# Tuning an antibody Fv against Listeria FliJ

Our target is the flagellar protein FliJ from Listeria.

Target sequence: MSYQLENILQGIHKSLQEAIESGATSQVENLQFEKQVYEKRLMRLKLRTFLQGRVQQLVWKSQDQLNQEKHQFESWFQDMNHIENRLKLSFDSQTGEAIGHKLMHERNQVLRDYGDDYRALVKSIKIK

Starting Fv, each chain numbered sequentially: VH: EVQLVESGGGLVQPGGSLRLSCAASGFTVSNHLMHWVRQAPGKGLEWVGWIYGRNGLTDYADSVKGRFTISADTSKNTAYLQMNSLRAEDTAVYYCARVQRGHIYWGQGTLVTVSS VL: DIQMTQSPSSLSASVGDRVTITCRASQDIDDELAWYQQKPGKAPKLLIYSADTLQSGVPSRFSGSGSGTDFTLTISSLQPEDFATYYCQQFEGIRLTFGQGTKVEIK

Co-folded model of the target and the binder:
């Protein structure tokens, strides 16, 4: 797209020079108008491409930040499982089961809250 | 006065070839983008491609890329549409068009029918 | 590519009615939009260019408005000769793209 517009503009510049040298006044006026049209199109395309690139960078940065938070949560979850298992092994069977049940309940409630929020947030991030 | 006259339409079998001509008057083809636009019977307008007459730069719609070729002969002030590997869906009235100052100058069109 | 979406696809109206046809572009095209009228067996005829500029010889009952992505063609009082298909077309890109057309029929 951009190289097509640049190529056409280059051709318009050459045609304009030829029309000026030959004294073709009406051709000069028409070519000057066409030059302005294609210059505007090229400027709009370059700006649109730049802005789209900036939006894409912001989307990637936001997705990366969410993935880092997900990994931190996953690490915390693994740590909690590790602690739960060590506590179960440290107590008798009745006490260890009661502690494990309570820790599992609290962990599952946190997972439910974070998991749902995370999935909702990831779904809300779209590229146009 | 700007005029565009298409010619070369006709009946052709699937897989066949046909060359359309667009004779221009009132302006110099080399200074403009020349477009081809088609309209299938009872359907809307579909852009086919363009050529920049000065240097032969072209572009094509995906539906015809690789099968159609646009060219120009600046000495005859004429643009051409070479259609190869024609299909039934290529049946349409083909218009030659030029854009200047925010609007299209149209030819009257030439009918291409692709049928066995 | 810039996609052009017209609404409605067809409409039925009586002579004297006010008719409104809309066109939406997939990206900002500034005011670089034209409206065409086409009758069966004829090439399209330019009505409006630059979104709101009436072409010479076109009746003043035709008007255009809009900029950016949303455009409107209005016929203030429909006449018998206005029953036709209408197309919008963008000029902001190098490729020409057209709306799918709006057929205006007698009620």
């Amino acid at each position: 797209m951009s190289y097509q517009l640049e190529n056409i503009l280059q051709g318009i510049h050459k045609s304009l020079q030829e029309a000026i040298e030959s004294g073709a006044t009406s051709q000069v006026e028409n070519l000057q108008f066409e030059k302005q049209v294609y210059e505007k199109r090229l400027m709009r395309l370059k700006l649109r491409t730049f802005l789209q690139g900036r939006v894409q960078q912001l989307v990637w940065k936001s997705q990366d930040q969410l993935n880092q938070e997900k990994h931190q949560f996953e690490s915390w979850f693994q740590d909690m499982n590790h602690i739960e298992n060590r506590l179960k092994l440290s107590f008798d069977s009745q006490t260890g089961e009661a502690i494990g049940h309570k820790l599992m309940h609290e962990r599952n409630q946190v997972l439910r809250d974070y998991g749902d929020d995370y999935r909702a947030l990831v779904k809300s991030i779209k590229i146009k | 006065e700007v005029q565009l006259v298409e010619s070369g339409g006709g009946l052709v079998q699937p897989g066949g070839s046909l060359r359309l001509s667009c004779a221009a008057s009132g302006f110099t083809v080399s200074n403009h983008l020349m477009h081809w636009v088609r309209q299938a019977p009872g359907k809307g307008l579909e852009w086919v491609g363009w050529i920049y007459g000065r240097n032969g730069l072209t572009d094509y719609a995906d539906s015809v890329k690789g099968r159609f070729t646009i060219s120009a002969d600046t000495s005859k002030n004429t643009a051409y549409l070479q259609m190869n590997s024609l299909r039934a869906e290529d049946t349409a009235v083909y218009y030659c068009a030029r854009v200047q100052r925010g609007h299209i100058y149209w030819g009257q069109g030439t009918l291409v029918t692709v049928s066995s | 590519d810039i996609q052009m979406t017209q609404s409605p696809s067809s409409l039925s109206a009586s002579v004297g009615d006010r008719v409104t046809i809309t066109c939406r572009a997939s990206q900002d095209i500034d005011d670089e939009l034209a409206w065409y009228q086409q009758k069966p067996g004829k090439a399209p005829k330019l009505l409006i260019y630059s979104a709101d500029t009436l072409q010479s010889g076109v009746p003043s009952r035709f008007s255009g408005s809009g900029s950016g992505t949303d455009f409107t063609l209005t016929i203030s009082s429909l006449q018998p000769e206005d029953f036709a298909t209408y197309y919008c077309q963008q000029f902001e890109g190098i490729r020409l793209t057209f709306g799918q057309g709006t057929k205006v029929e007698i009620k």

All the structures and binding effects we discuss come from computation rather than experiment.

## Round 1: H:R101→H

We begin in CDR-H3 with H:R101→H, which is expected to leave affinity about where it is. H: and L: mark the binder's heavy and light chains, while target residues carry no prefix. The arginine packs against F33, and so does the histidine, although L:Q27 loses touch with R48. A full positive charge seems unnecessary beside this aromatic ring. The starting design remains our reference, the best so far.

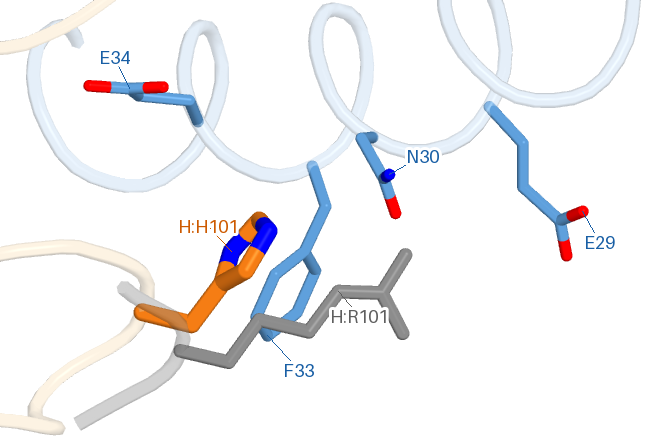
H:R101→H near F33 and E34, with the old side chain in gray, the new one in orange and target residues in blue. Dashes in these pictures mark polar contacts in a single prediction; a bond that most other predictions lack is treated as absent in the text.

## Round 2: H:D59→S

For H:D59→S, in CDR-H2, the prediction is essentially unchanged binding. Aspartate and serine both just graze Q4, so there is probably little at stake here. Some light-chain contacts with K40, R41, R44 and R48 reshuffle, with no net benefit, and we keep the reference.

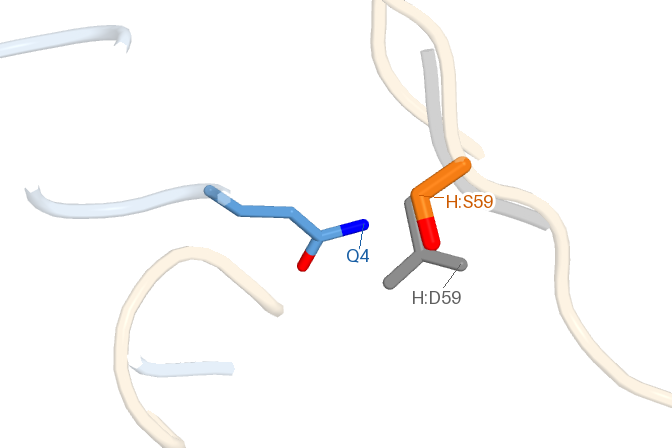
H:D59→S beside Q4.

## Round 3: H:R54→N

H:R54→N, also in CDR-H2, is predicted to diminish binding. Look at what the arginine does: it lies along G11 and K14, hydrogen-bonds to S15 and forms a salt bridge with E18. Asparagine is short and neutral, so it plausibly cannot span that stretch of helix. The variant has no reliable pose in which to check this, and the arginine stays.

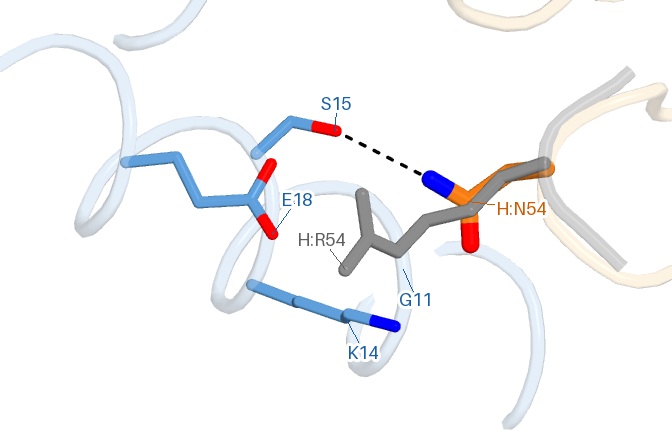
H:R54→N with G11, K14, S15 and E18.

## Round 4: H:V99→T

Back in CDR-H3, H:V99→T is expected to enhance affinity. Valine only brushes E34, and threonine makes no lasting contact with the target, though L:E92 now packs against R44. Swapping a methyl for a hydroxyl may influence the loop indirectly, but the contacts don't really explain the gain. This design becomes the reference.

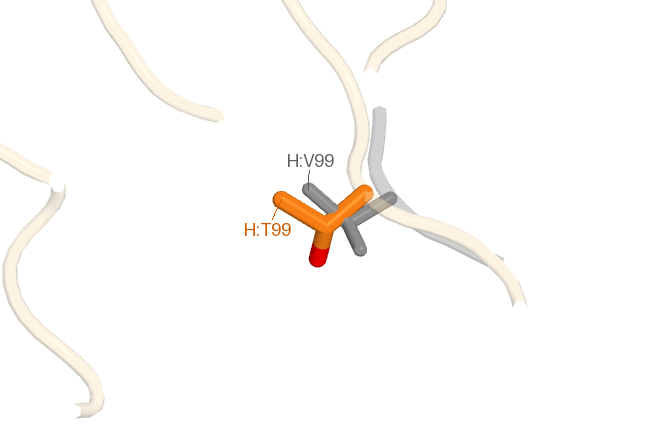
H:V99→T, with no target residue near enough to draw.

## Round 5: H:L33→I / H:Y52→E / L:I94→M

Now we combine H:L33→I / H:Y52→E / L:I94→M, and predicted binding diminishes sharply. All three original residues meet at I8. H:L33 also packs against Y38, and L:I94 against Q4 and L5, while H:Y52 covers G11 and hydrogen-bonds to the backbone of I12.

A charged glutamate looks ill suited to this largely nonpolar patch, and the other two changes reshape the packing. Without a trustworthy pose or separate tests, we cannot apportion blame. We drop all three.

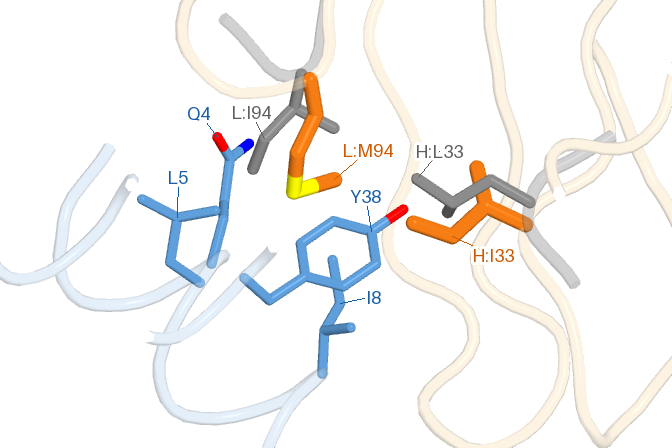
L:I94→M and H:L33→I among Q4, L5, I8 and Y38.

## Round 6: H:T99→Y

With H:T99→Y, we expect reduced affinity. Unlike threonine, the tyrosine reaches the target, packing against R41 and hydrogen-bonding to it. L:E32 also gains a salt bridge to R41, while H:N55 loses its hydrogen bond to N7. So new contacts need not mean a better design. Perhaps the bulky ring shifts how the Fv sits. We keep threonine.

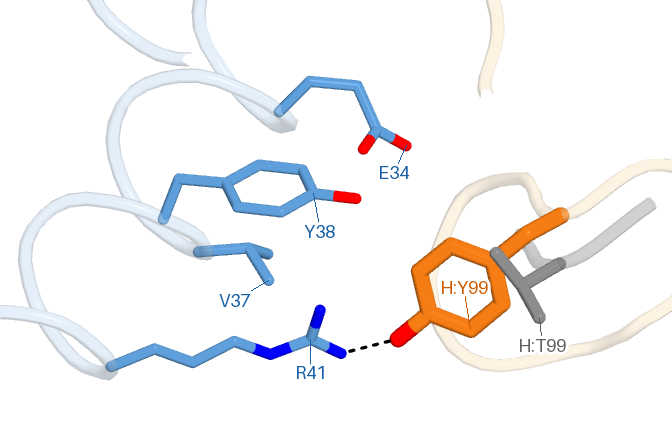
H:T99→Y with E34, V37, Y38 and R41.

## Round 7: H:Y52→F / H:R54→Q / L:R95→P

The combination H:Y52→F / H:R54→Q / L:R95→P is predicted to diminish binding greatly. Phenylalanine lacks the hydroxyl that presumably bonds to the I12 backbone, and glutamine cannot form the salt bridge to E18. L:R95 has no persistent target contact, but proline could distort CDR-L3. No convincing pose emerges, these possibilities stay entangled, and the reference stands.

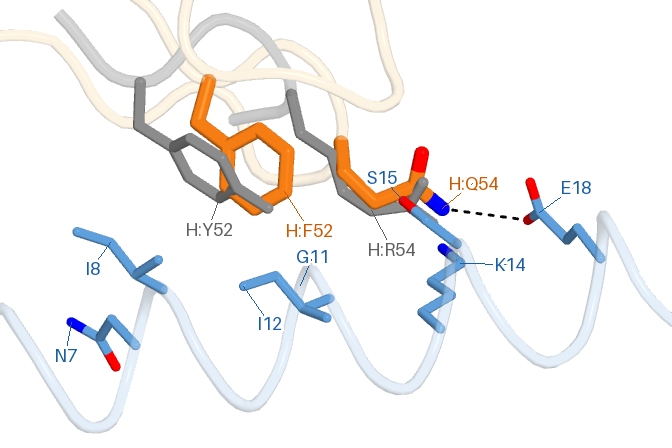
H:R54→Q and H:Y52→F alongside I8, G11, I12, K14, S15 and E18.

## Round 8: H:R54→Q

On its own, H:R54→Q is expected to reduce affinity severely, again with no dependable pose. This change is therefore enough to account for round 7, although that doesn't clear the other two. Two neutral amides have now fallen short here, suggesting that the stretch from G11 to E18 calls for arginine's reach and charge. We retain it.

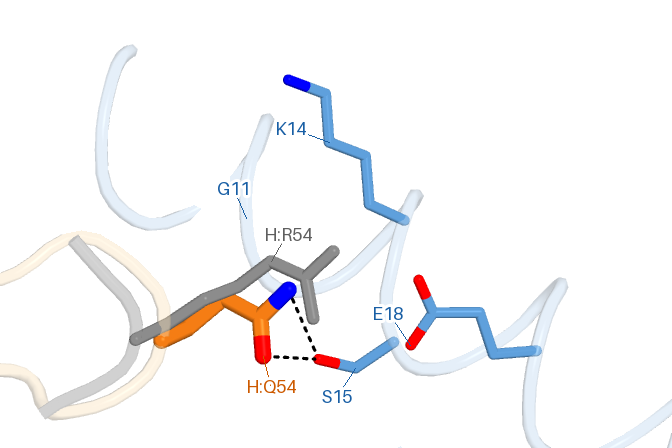
H:R54→Q facing G11, K14, S15 and E18.

## Round 9: H:T28→P

Over in CDR-H1, H:T28→P is predicted to boost binding. Threonine has no stable contact, whereas proline packs against the target's Q27. Nearby, H:N31 gains a hydrogen bond to that same glutamine, and the backbone of L:G93 gains one to R41. Proline restricts the backbone, so it may hold the loop in a useful shape. We carry it forward in the new reference.

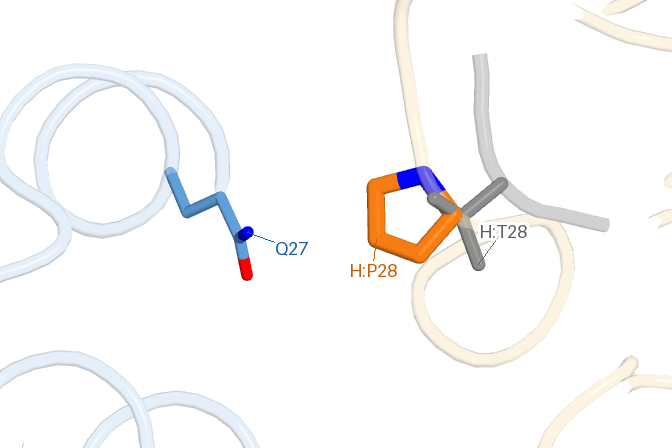
H:T28→P next to the target's Q27.

## Round 10: H:W50→Q / H:R101→V / L:E92→Q

Next comes H:W50→Q / H:R101→V / L:E92→Q, with a large expected reduction in affinity. In the reference, H:W50 packs against Q4 and I8, and H:R101 against F33. L:E92 forms salt bridges with R44 and R48, and its backbone bonds to R41.

We are giving up a broad aromatic surface, a long side chain and a well-placed negative charge all at once. Any of these could matter, and the pose is too uncertain to tell. None of the changes is kept.

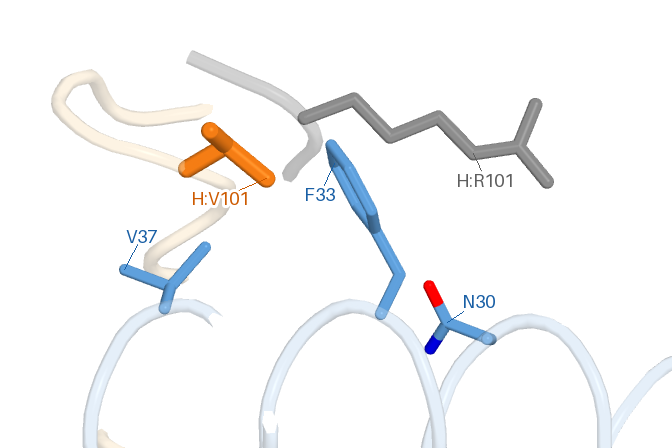
H:R101→V near N30, F33 and V37.

## Round 11: H:D59→W / L:D28→K / L:I29→V

When we try H:D59→W / L:D28→K / L:I29→V, binding is predicted to diminish steeply. L:D28, in CDR-L1, holds R44 through a salt bridge and a backbone hydrogen bond, so lysine would put like charges together. H:D59 and L:I29 only skim Q4 and R44 respectively, though tryptophan adds considerable bulk. Repulsion is a reasonable suspect, but we have neither a credible pose nor an isolated change. The reference holds.

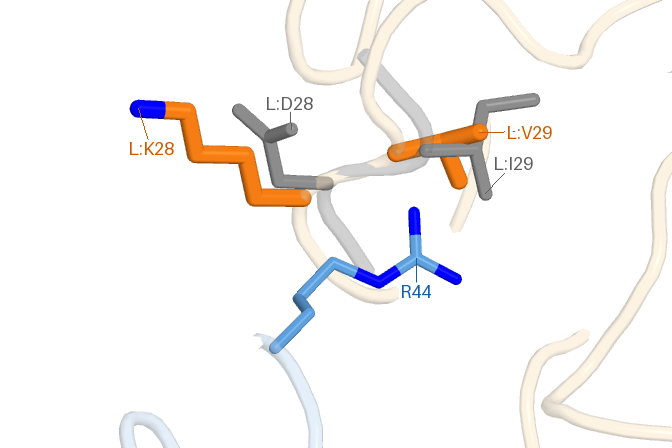
L:D28→K and L:I29→V beside R44.

## Round 12: H:R101→G / L:D30→Y / L:F91→A

Together, H:R101→G / L:D30→Y / L:F91→A are expected to enhance affinity. The arginine's packing against F33 gives way to hydrogen bonds from the glycine backbone to E34 and R41, and H:Q100 takes over at F33. L:Y30 trades the aspartate's salt bridge with K40 for packing against R44. L:A91 preserves the backbone bond to R41, which evidently needs no aromatic ring.

Elsewhere, L:E32 gains a salt bridge to R44, while L:D28 lets go of R44 and L:D31 of K40. Trimming two large side chains may let CDR-H3 settle closer, but the credit belongs to the set. All three enter the reference.

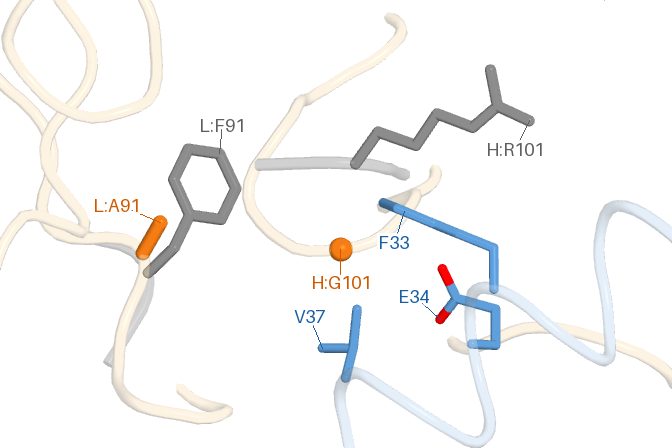
H:R101→G and L:F91→A with F33, E34 and V37, the old binder overlaid on the new pose.

## Round 13: H:N31→D

Little difference in affinity is predicted for H:N31→D, in CDR-H1. Like asparagine, aspartate hydrogen-bonds to the target's Q27 and packs against L31. It also packs against Q27 as H:P28 loses that contact, and H:H32 picks up E34. The similar shape seems to serve equally well, so the reference keeps asparagine.

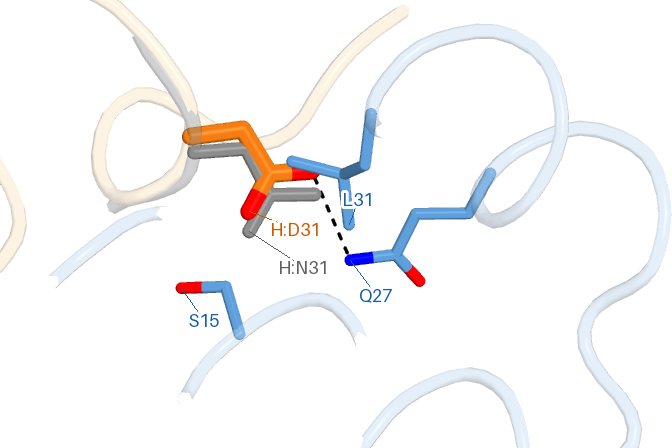
H:N31→D with the target's S15, Q27 and L31.

## Round 14: H:G101→E

H:G101→E is expected to reduce affinity. The backbone bonds to E34 and R41 disappear, and glutamate packs against F33 instead. H:Q100 loses its contact there, while H:H32 gains one with E34. A side chain may hold the loop away from the helix, and a negative charge near E34 may add to the cost. Glycine stays.

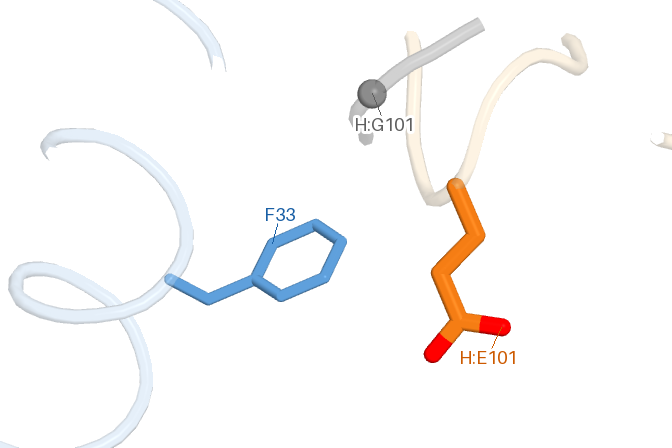
H:G101→E beside F33, with the old binder overlaid on the new pose.

## What this target wants

Our best design comes from round 12 and carries H:T28→P / H:V99→T / H:R101→G / L:D30→Y / L:F91→A. It is predicted to bind far better than the start, with moderate confidence in the modelled interface.

Its sequence: VH: EVQLVESGGGLVQPGGSLRLSCAASGFPVSNHLMHWVRQAPGKGLEWVGWIYGRNGLTDYADSVKGRFTISADTSKNTAYLQMNSLRAEDTAVYYCARTQGGHIYWGQGTLVTVSS VL: DIQMTQSPSSLSASVGDRVTITCRASQDIYDELAWYQQKPGKAPKLLIYSADTLQSGVPSRFSGSGSGTDFTLTISSLQPEDFATYYCQQAEGIRLTFGQGTKVEIK

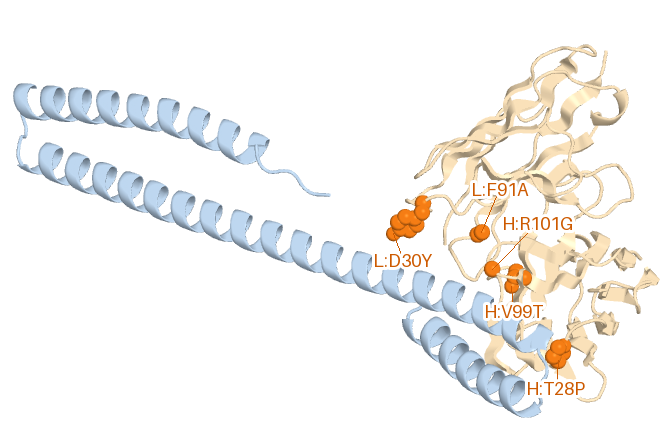
The whole complex, with the target in pale blue, the binder in pale orange and side chains that differ from the start as orange spheres.

Along the target's N-terminal helix, the predictions favor arginine at H:54, reaching S15 and E18. They also favor keeping the aromatic and aliphatic cluster of H:L33, H:W50, H:Y52 and L:I94 around I8 and L5, though we changed these only in groups.

Near the target's Q27 and L31, they favor proline at H:28 and accept either asparagine or aspartate at H:31. In CDR-H3, small residues fare best: threonine at H:99 and, alongside L:Y30 and L:A91, glycine at H:101, whose backbone meets E34 and R41. The basic patch of K40, R41 and R44 is matched by the acidic L:E32 and L:E92, tyrosine packing from L:30 and backbone hydrogen bonds from CDR-L3.

The predictions argue against neutral amides at H:54, tyrosine at H:99 and glutamate at H:101. More tentatively, they discourage putting charge into the I8 cluster, or removing or reversing the negative charges that face R44.